# Side-chain requirements of a nanobody directed at a 14-3-3 protein

A helical surface that mixes charged, polar and hydrophobic side chains poses a problem of balance. A binder gains by covering the nonpolar groups, but it must compensate any polar group that it deprives of water. The target here, a rodent 14-3-3 domain-containing protein, presents such a surface to a nanobody of 124 residues.

Target sequence: MEKTELIQKAKLAEQAERYDDMATCMKAVTEQGAELSNEERNLLSVAYKNVPGGSSRASSRKPTPPTRSCS

Starting nanobody: QVQLVESGGGLVQAGGSLRLSCAASERLSSLIFMGWFRQAPGKEREFVAAIDLVIDDTDYADSVKGRFTISRDNNKNTISLQMNSLKPEDTAVYYCAATKTYYDEPRVEYFSHWGQGTQVTVSS

Here is the predicted structure of the unmutated complex.
Amino acid sequence: MEKTELIQKAKLAEQAERYDDMATCMKAVTEQGAELSNEERNLLSVAYKNVPGGSSRASSRKPTPPTRSCS
Amino acid sequence: QVQLVESGGGLVQAGGSLRLSCAASERLSSLIFMGWFRQAPGKEREFVAAIDLVIDDTDYADSVKGRFTISRDNNKNTISLQMNSLKPEDTAVYYCAATKTYYDEPRVEYFSHWGQGTQVTVSS
Repeated sequence: MEKTELIQKAKLAEQAERYDDMATCMKAVTEQGAELSNEERNLLSVAYKNVPGGSSRASSRKPTPPTRSCS
Repeated sequence: QVQLVESGGGLVQAGGSLRLSCAASERLSSLIFMGWFRQAPGKEREFVAAIDLVIDDTDYADSVKGRFTISRDNNKNTISLQMNSLKPEDTAVYYCAATKTYYDEPRVEYFSHWGQGTQVTVSS
């Protein structure tokens, strides 16, 4: 999947408060191997700081929305 | 292409302390994880400690929790491992490792960049 498409999906997942889907999209961006831009690192940070229950990070108080795959 | 260089290894008495450093050839902001693995003679390379360079979170193997502390210095492009209350069981070659991809857990196969290692020997 194109990096631009992954970024668009991550931003949509953020708007939907689907942070686990957002994290999946941003993980896929990192797997393409290019150095991340400042925007991309920020999206990655937001995603993983807000993932409830899945990452051992307790940064979110929002209910977990239904999970969707990024792909 | 990322070069990692460890330093600070040596011989120390049980109960002593050492501080390892690892210098990266790139800015830490170009990396996702950095950390330390170790390998004792006749054993598999095992996870010691890692830092998530994006969210600044740390993870430790159970055998070193409370004794070892990983830290970063963005200005020097280094990470460090402060090792306190050392035991003979901590004797190993310590390797600095890094990756540019996100992983769910700190497995050896997920790290793509490795240093040459530095020997730590803890005598009783």

Every structure, and every gain or loss in binding, is a computational estimate rather than a measurement. Each mutant is built on and compared with the best design so far, called the reference. All replacements are in the binder, and numbering is sequential along each chain instead of following an antibody convention.

## 1. Y102K

Y102K exchanges an aromatic ring in CDR3 for a flexible cation. The starting design has no reliable placement on the target, so the partners of Tyr102 are unknown. Modeling suggests that the binder loses affinity upon this replacement. The mutant cannot be placed either, and no contact explains the loss.

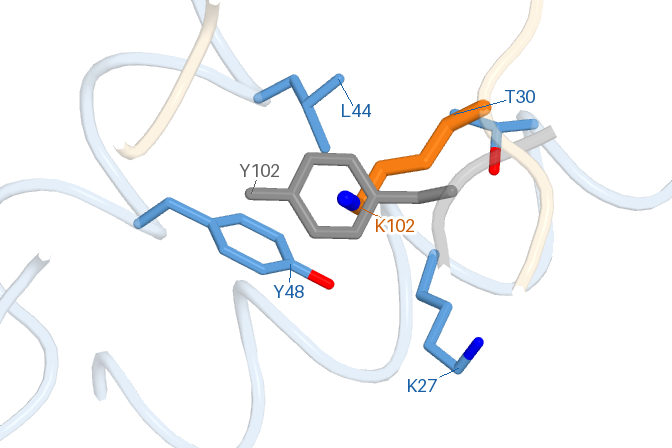
Y102K with target Lys27, Thr30, Leu44 and Tyr48, showing the old side chain in gray, the new one in orange and target residues in blue. The close-ups each come from a single predicted structure, whose polar contacts are dashed; the discussion ignores those that don't recur across predictions.

## 2. S29Q and V54D

S29Q lengthens a polar CDR1 side chain, while V54D puts a charge at a hydrophobic CDR2 position; neither original residue has defined contacts. When it comes to this pair, predicted binding gets worse. The pose remains uncertain, and the two effects cannot be separated.

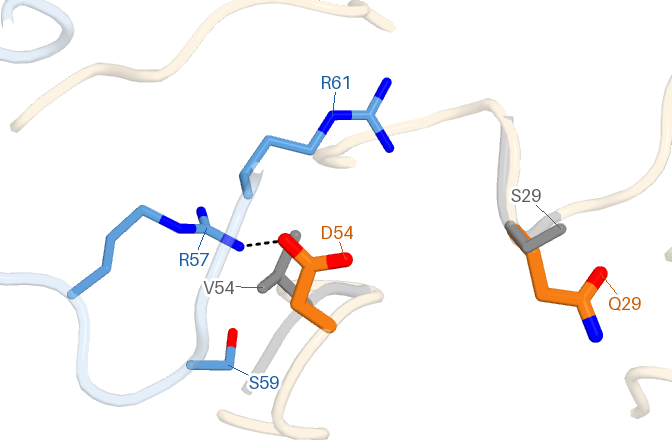
V54D and S29Q with target Arg57, Ser59 and Arg61, the old binder superposed on the new pose.

## 3. L28E

L28E introduces a carboxylate in place of a CDR1 leucine whose partners are unresolved. Carrying it, the modeled complex appears less stable than the reference. With no dependable geometry for either design, the cause stays open.

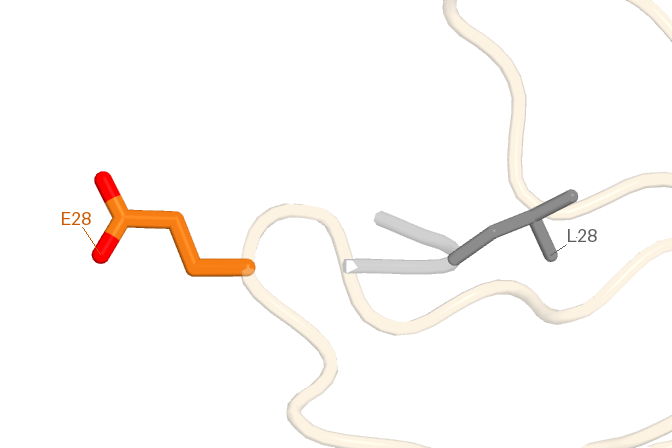
L28E, with the old binder superposed on the new pose and no target residue near enough to draw.

## 4. I32K

I32K turns a branched CDR1 hydrocarbon, also without assigned contacts, into a cation. This mutant is predicted to bind less avidly than the reference. Its orientation is unsettled, so a penalty for burying the charge is only a conjecture.

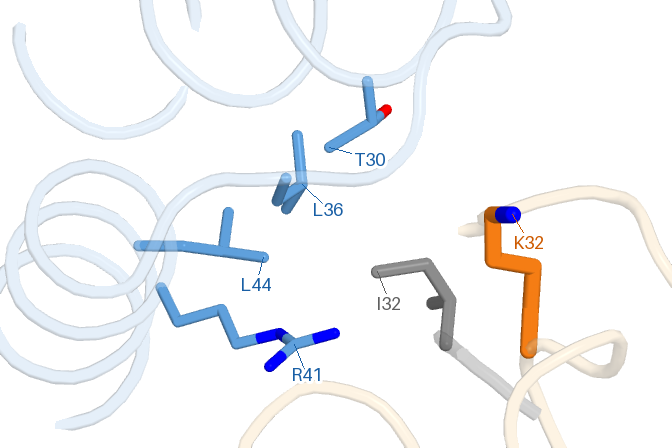
I32K with target Thr30, Leu36, Arg41 and Leu44.

## 5. I32M

I32M keeps the same position nonpolar but removes its branch. With it installed, the nanobody is expected to be an inferior binder, and the starting design remains the reference. No trustworthy pose emerges, although the losses with both lysine and methionine suggest that isoleucine's compact shape matters.

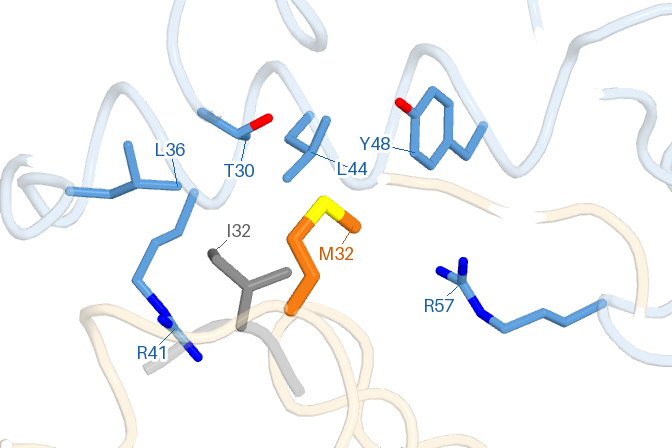
I32M with target Thr30, Leu36, Arg41, Leu44, Tyr48 and Arg57.

## 6. Y103P

Y103P substitutes proline for a CDR3 tyrosine with no established partners. Introduced into the binder, it gives an improved predicted affinity, and the mutant becomes the reference. The complex now has a defined pose, in which Pro103 only grazes target Arg61. So slight a contact hardly explains the gain; proline, which restricts backbone rotation, may instead hold CDR3 in a shape that suits the site.

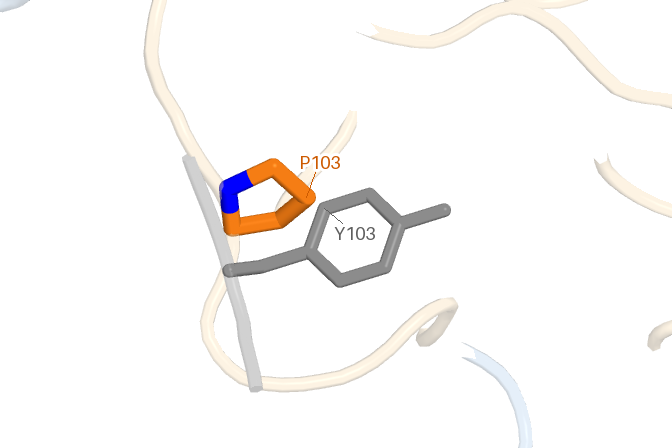
Y103P, with the old binder overlaid on the new pose and no target residue within drawing range.

## 7. I55H and D59S

I55H and D59S alter CDR2, where Ile55 rests against target Ser45, Tyr48 and Lys49, and Asp59 brushes target Ser56 and Ser59. Modeling suggests that the binder loses a great deal of affinity upon this double replacement. The pose becomes uncertain again. A polar imidazole may fit poorly against the tyrosine ring and lysine methylenes, though D59S could also be responsible.

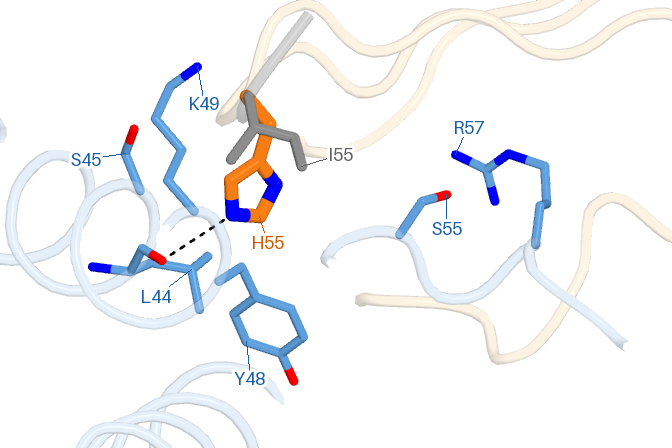
I55H with target Leu44, Ser45, Tyr48, Lys49, Ser55 and Arg57.

## 8. S30T

S30T adds a methyl group to a CDR1 serine in marginal contact with target Glu35 and Arg41. For this replacement, predicted binding gets much worse. The mutant has no reliable placement. The serine's faint contacts do not account for this, but branching so near the backbone might disturb the loop.

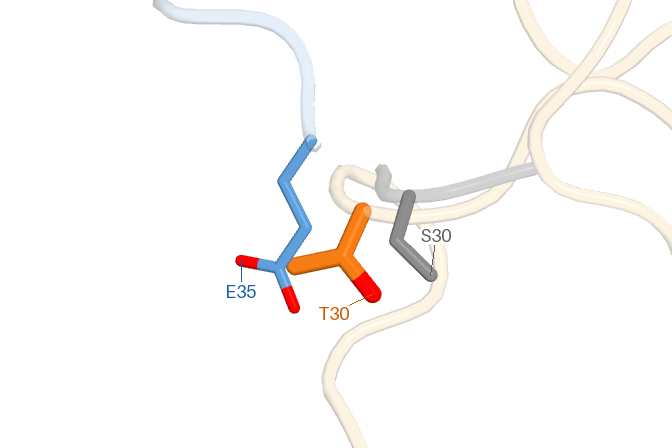
S30T with target Glu35.

## 9. Y102A

Y102A removes the ring of Tyr102, which now lies against target Lys27, Leu44 and Tyr48 and has a backbone hydrogen bond with target Thr30. Carrying alanine, the modeled complex appears far less stable than the reference. No defined pose survives. Since alanine retains the backbone groups, the likely cause is lost packing by the ring.

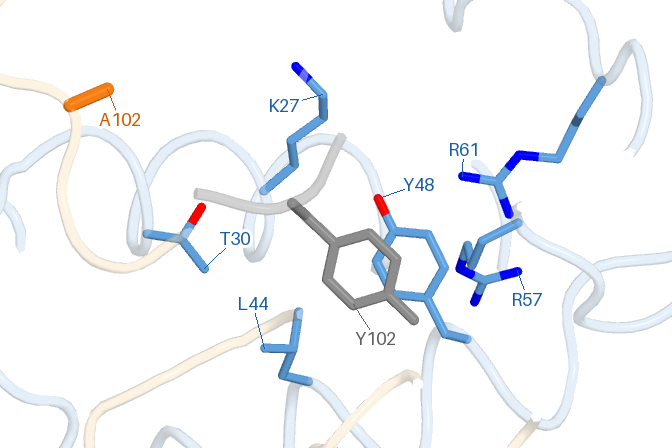
Y102A with target Lys27, Thr30, Leu44, Tyr48, Arg57 and Arg61, the mutant superposed on the earlier pose.

## 10. T101I

T101I replaces a CDR3 threonine that sits against target Thr30 and Glu31. The mutant is predicted to bind more avidly than the reference and takes its place. Ile101 keeps the contact with Glu31, the pose shifts, and binder Asp104 gains a hydrogen bond to target Ser59. Isoleucine may cover the glutamate's methylenes better, or the benefit may come from the repositioning.

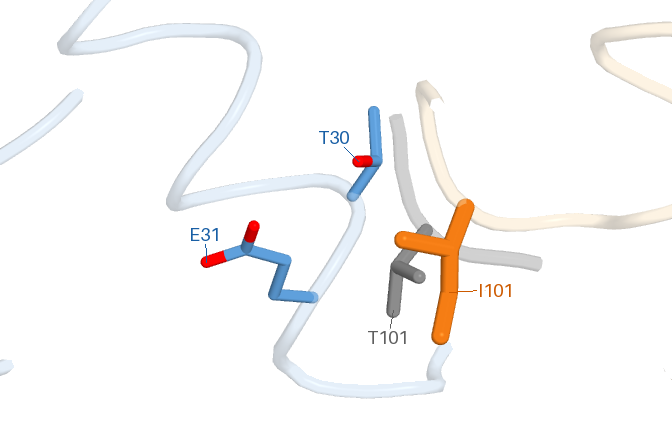
T101I with target Thr30 and Glu31.

## 11. D104S

D104S neutralizes Asp104 of CDR3, which forms a salt bridge with target Lys27 as well as the bond to target Ser59. With serine installed, the nanobody is expected to be an inferior binder. Ser104 scarcely reaches Lys27, and binder Tyr102 loses a contact with target Ser55. A short, neutral hydroxyl probably cannot stand in for the ion pair.

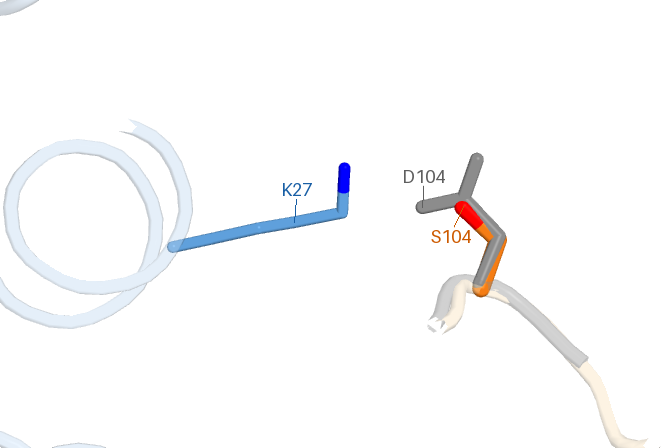
D104S with target Lys27, the old binder superposed on the new pose.

## 12. F33M

F33M puts a flexible thioether in place of a CDR1 ring that only skims target Ser55. Introduced into the binder, it severely compromises predicted affinity. Met33 has no persistent target contact, binder Ile55 parts from target Ser45, and binder Asp104 loses its bond to target Ser59. These indirect losses suggest that Phe33 supports the neighboring loops.

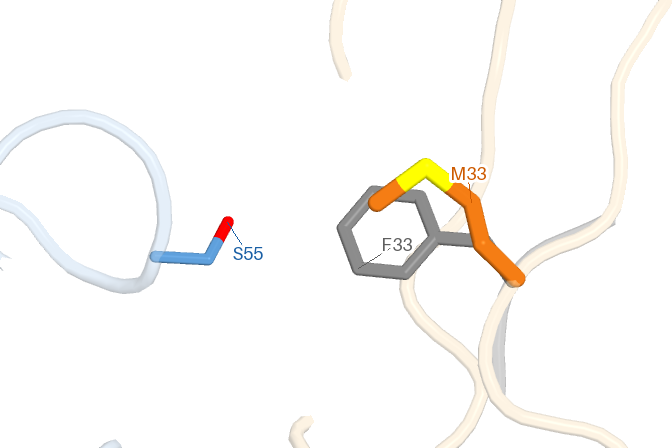
F33M with target Ser55.

## 13. F33Y

F33Y retains the ring near target Ser55 and adds a hydroxyl. Modeling suggests that the binder loses much affinity upon this addition. Tyr33 still skims Ser55; elsewhere, binder Ser30 settles against target Glu35, while binder Tyr102 loses its packing with target Lys27. Together with F33M, this points to a supporting role that requires phenylalanine's particular shape.

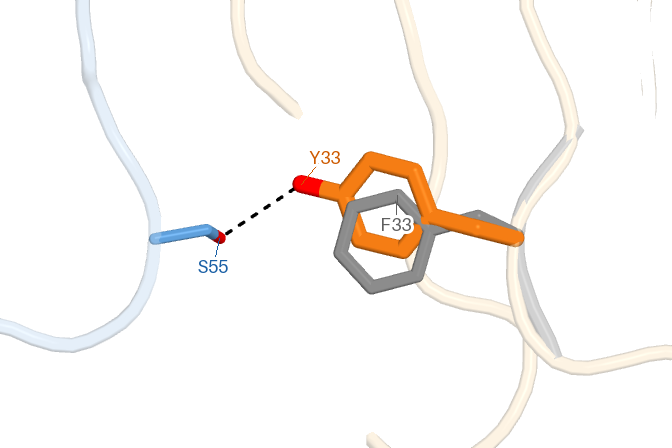
F33Y with target Ser55, the old binder overlaid on the new pose.

## 14. D104Q

D104Q substitutes a longer, neutral amide for the carboxylate that engages target Lys27 and Ser59. In this case, predicted binding gets much worse. The pose shifts, leaving Gln104 in faint contact with target Glu31. Binder Ile32 and Val54 gain packing with target Leu36 and Arg41, respectively, but binder Ile55, Ile101 and Tyr102 lose theirs with target Ser45, Glu31 and Lys27. The salt bridge may therefore help to keep the wider interface in register.

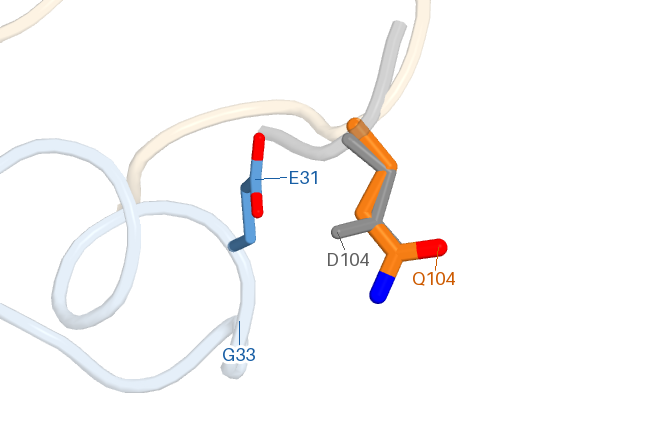
D104Q with target Glu31 and Gly33, the old binder superposed on the new pose.

## 15. D104E

D104E preserves the charge facing target Lys27 and Ser59 but extends it by one methylene. Carrying glutamate, the modeled complex appears far less stable than the reference. Its geometry can no longer be assigned. Considered with serine and glutamine, the result suggests that this position needs both a negative charge and a short reach.

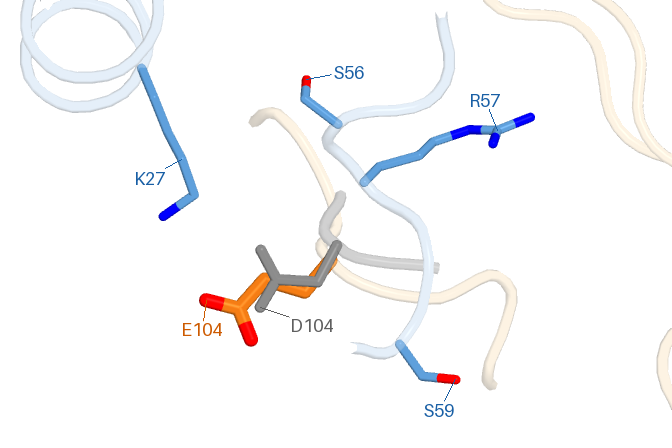
D104E with target Lys27, Ser56, Arg57 and Ser59.

## 16. V54F and D57E

V54F and D57E enlarge two CDR2 residues: Val54, which nestles against target Leu44 and Ser45, and Asp57, which brushes target Gly54. This mutant is predicted to bind far less avidly than the reference. It finds no dependable pose. A phenyl ring may be too bulky where valine meets the helix, although neither replacement is tested alone.

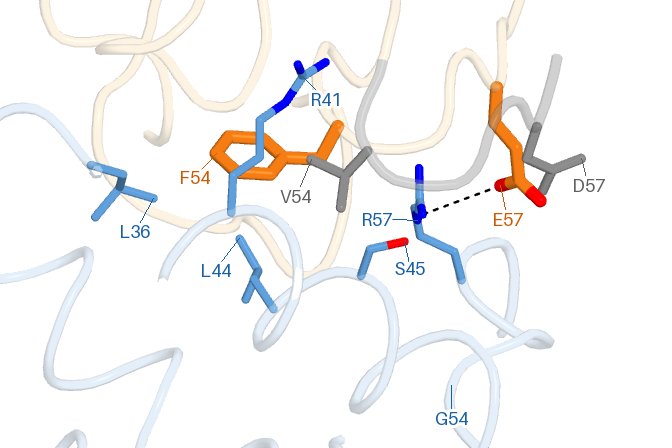
V54F and D57E with target Leu36, Arg41, Leu44, Ser45, Gly54 and Arg57.

## 17. D57T and Y110S

D57T removes the charge beside target Gly54, and Y110S removes a CDR3 ring that has no lasting target contact. With both installed, the nanobody is expected to be a superior binder, and it becomes the reference. Neither new residue engages the target consistently, but binder Tyr102 gains a backbone hydrogen bond with target Lys27. The benefit seems indirect, perhaps through loop conformation, and cannot be assigned to either replacement.

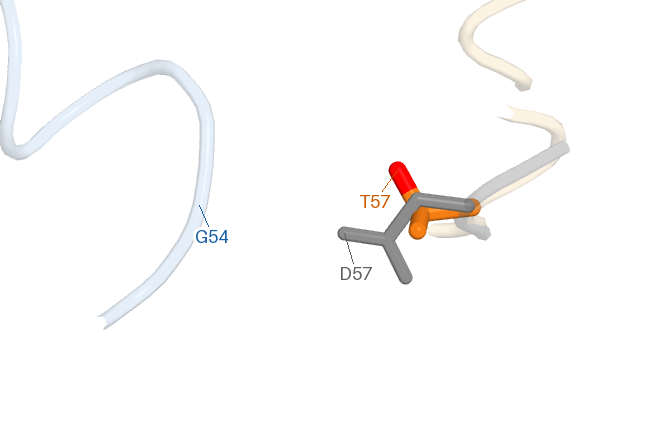
D57T with target Gly54.

## 18. I32L and I55L

I32L and I55L move a branch point in each of two side chains. Binder Ile32 lightly contacts target Leu36, Arg41 and Leu44, while binder Ile55 lies against target Ser45, Tyr48 and Lys49. Introduced together, the replacements greatly compromise predicted affinity. Leu55 keeps the same partners, whereas Leu32 and binder Tyr102 now press on target Thr30, and Tyr102 loses its backbone bond with target Lys27. A shape requirement at position 32 would fit I32K and I32M, but I55L may contribute.

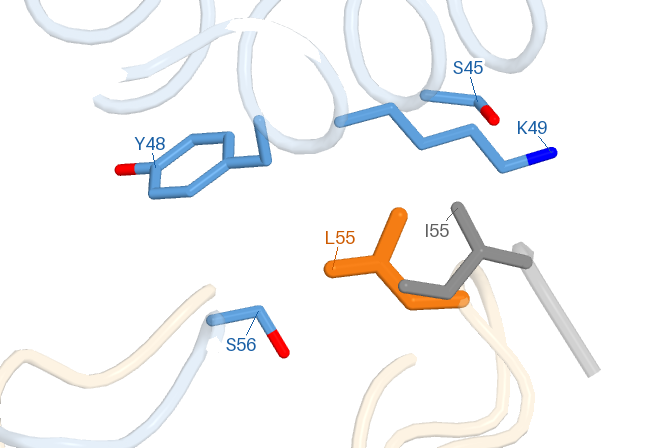
I55L with target Ser45, Tyr48, Lys49 and Ser56.

## 19. Y102I

Y102I places an aliphatic side chain where the tyrosine contacts target Lys27, Leu44 and Tyr48 and has backbone hydrogen bonds with target Lys27 and Thr30. Modeling suggests a large loss of affinity upon this replacement. The mutant cannot be placed reliably. As lysine and alanine also fare worse than tyrosine, the site probably favors a broad, flat ring.

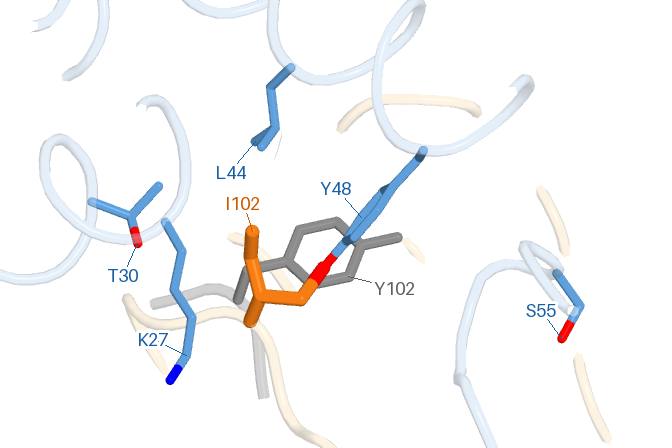
Y102I with target Lys27, Thr30, Leu44, Tyr48 and Ser55.

## The resulting interface

The best design overall is mutant 17, which carries D57T, T101I, Y103P and Y110S. It is predicted to bind far better than the starting nanobody, and its interface is modeled with confidence.

Final sequence: QVQLVESGGGLVQAGGSLRLSCAASERLSSLIFMGWFRQAPGKEREFVAAIDLVIDTTDYADSVKGRFTISRDNNKNTISLQMNSLKPEDTAVYYCAATKIYPDEPRVESFSHWGQGTQVTVSS

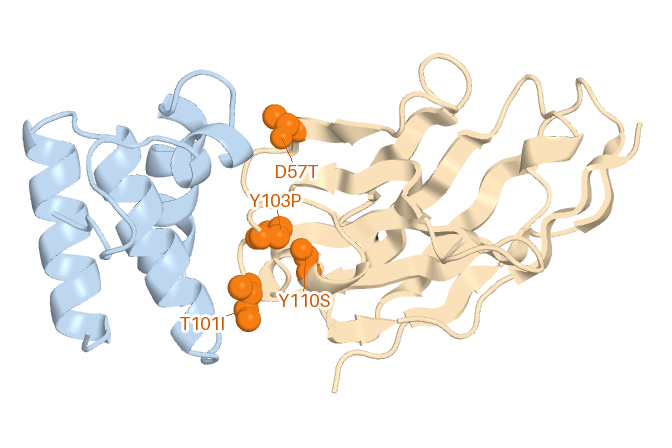
The whole final complex, with the target in pale blue, the binder in pale orange and side chains that differ from the start as orange spheres.

The predictions favor a binder that covers the target's helices with CDR2 and CDR3. In CDR3, they favor tyrosine at 102 against target Lys27, Leu44 and Tyr48, a short carboxylate at 104 paired with Lys27, and isoleucine at 101 against target Glu31, with proline at 103 probably shaping the loop. In CDR2, compact branched hydrocarbons at 54 and 55 cover target Leu44, Ser45, Tyr48 and Lys49. Target Arg41 is held by backbone hydrogen bonds with binder Ser29, Leu31 and Leu53, although the nearby framework Arg72 presents a possible repulsion that remains untested.

The predictions disfavor removing the ring at binder position 102 and neutralizing or lengthening Asp104. Less certainly, because the evidence comes from double mutants, they also disfavor bulk or charge at 54 and altered shape or polarity at 55. They favor retaining binder Ser30, Ile32 and Phe33, which make little direct contact, yet where even conservative replacements accompany weaker computed binding.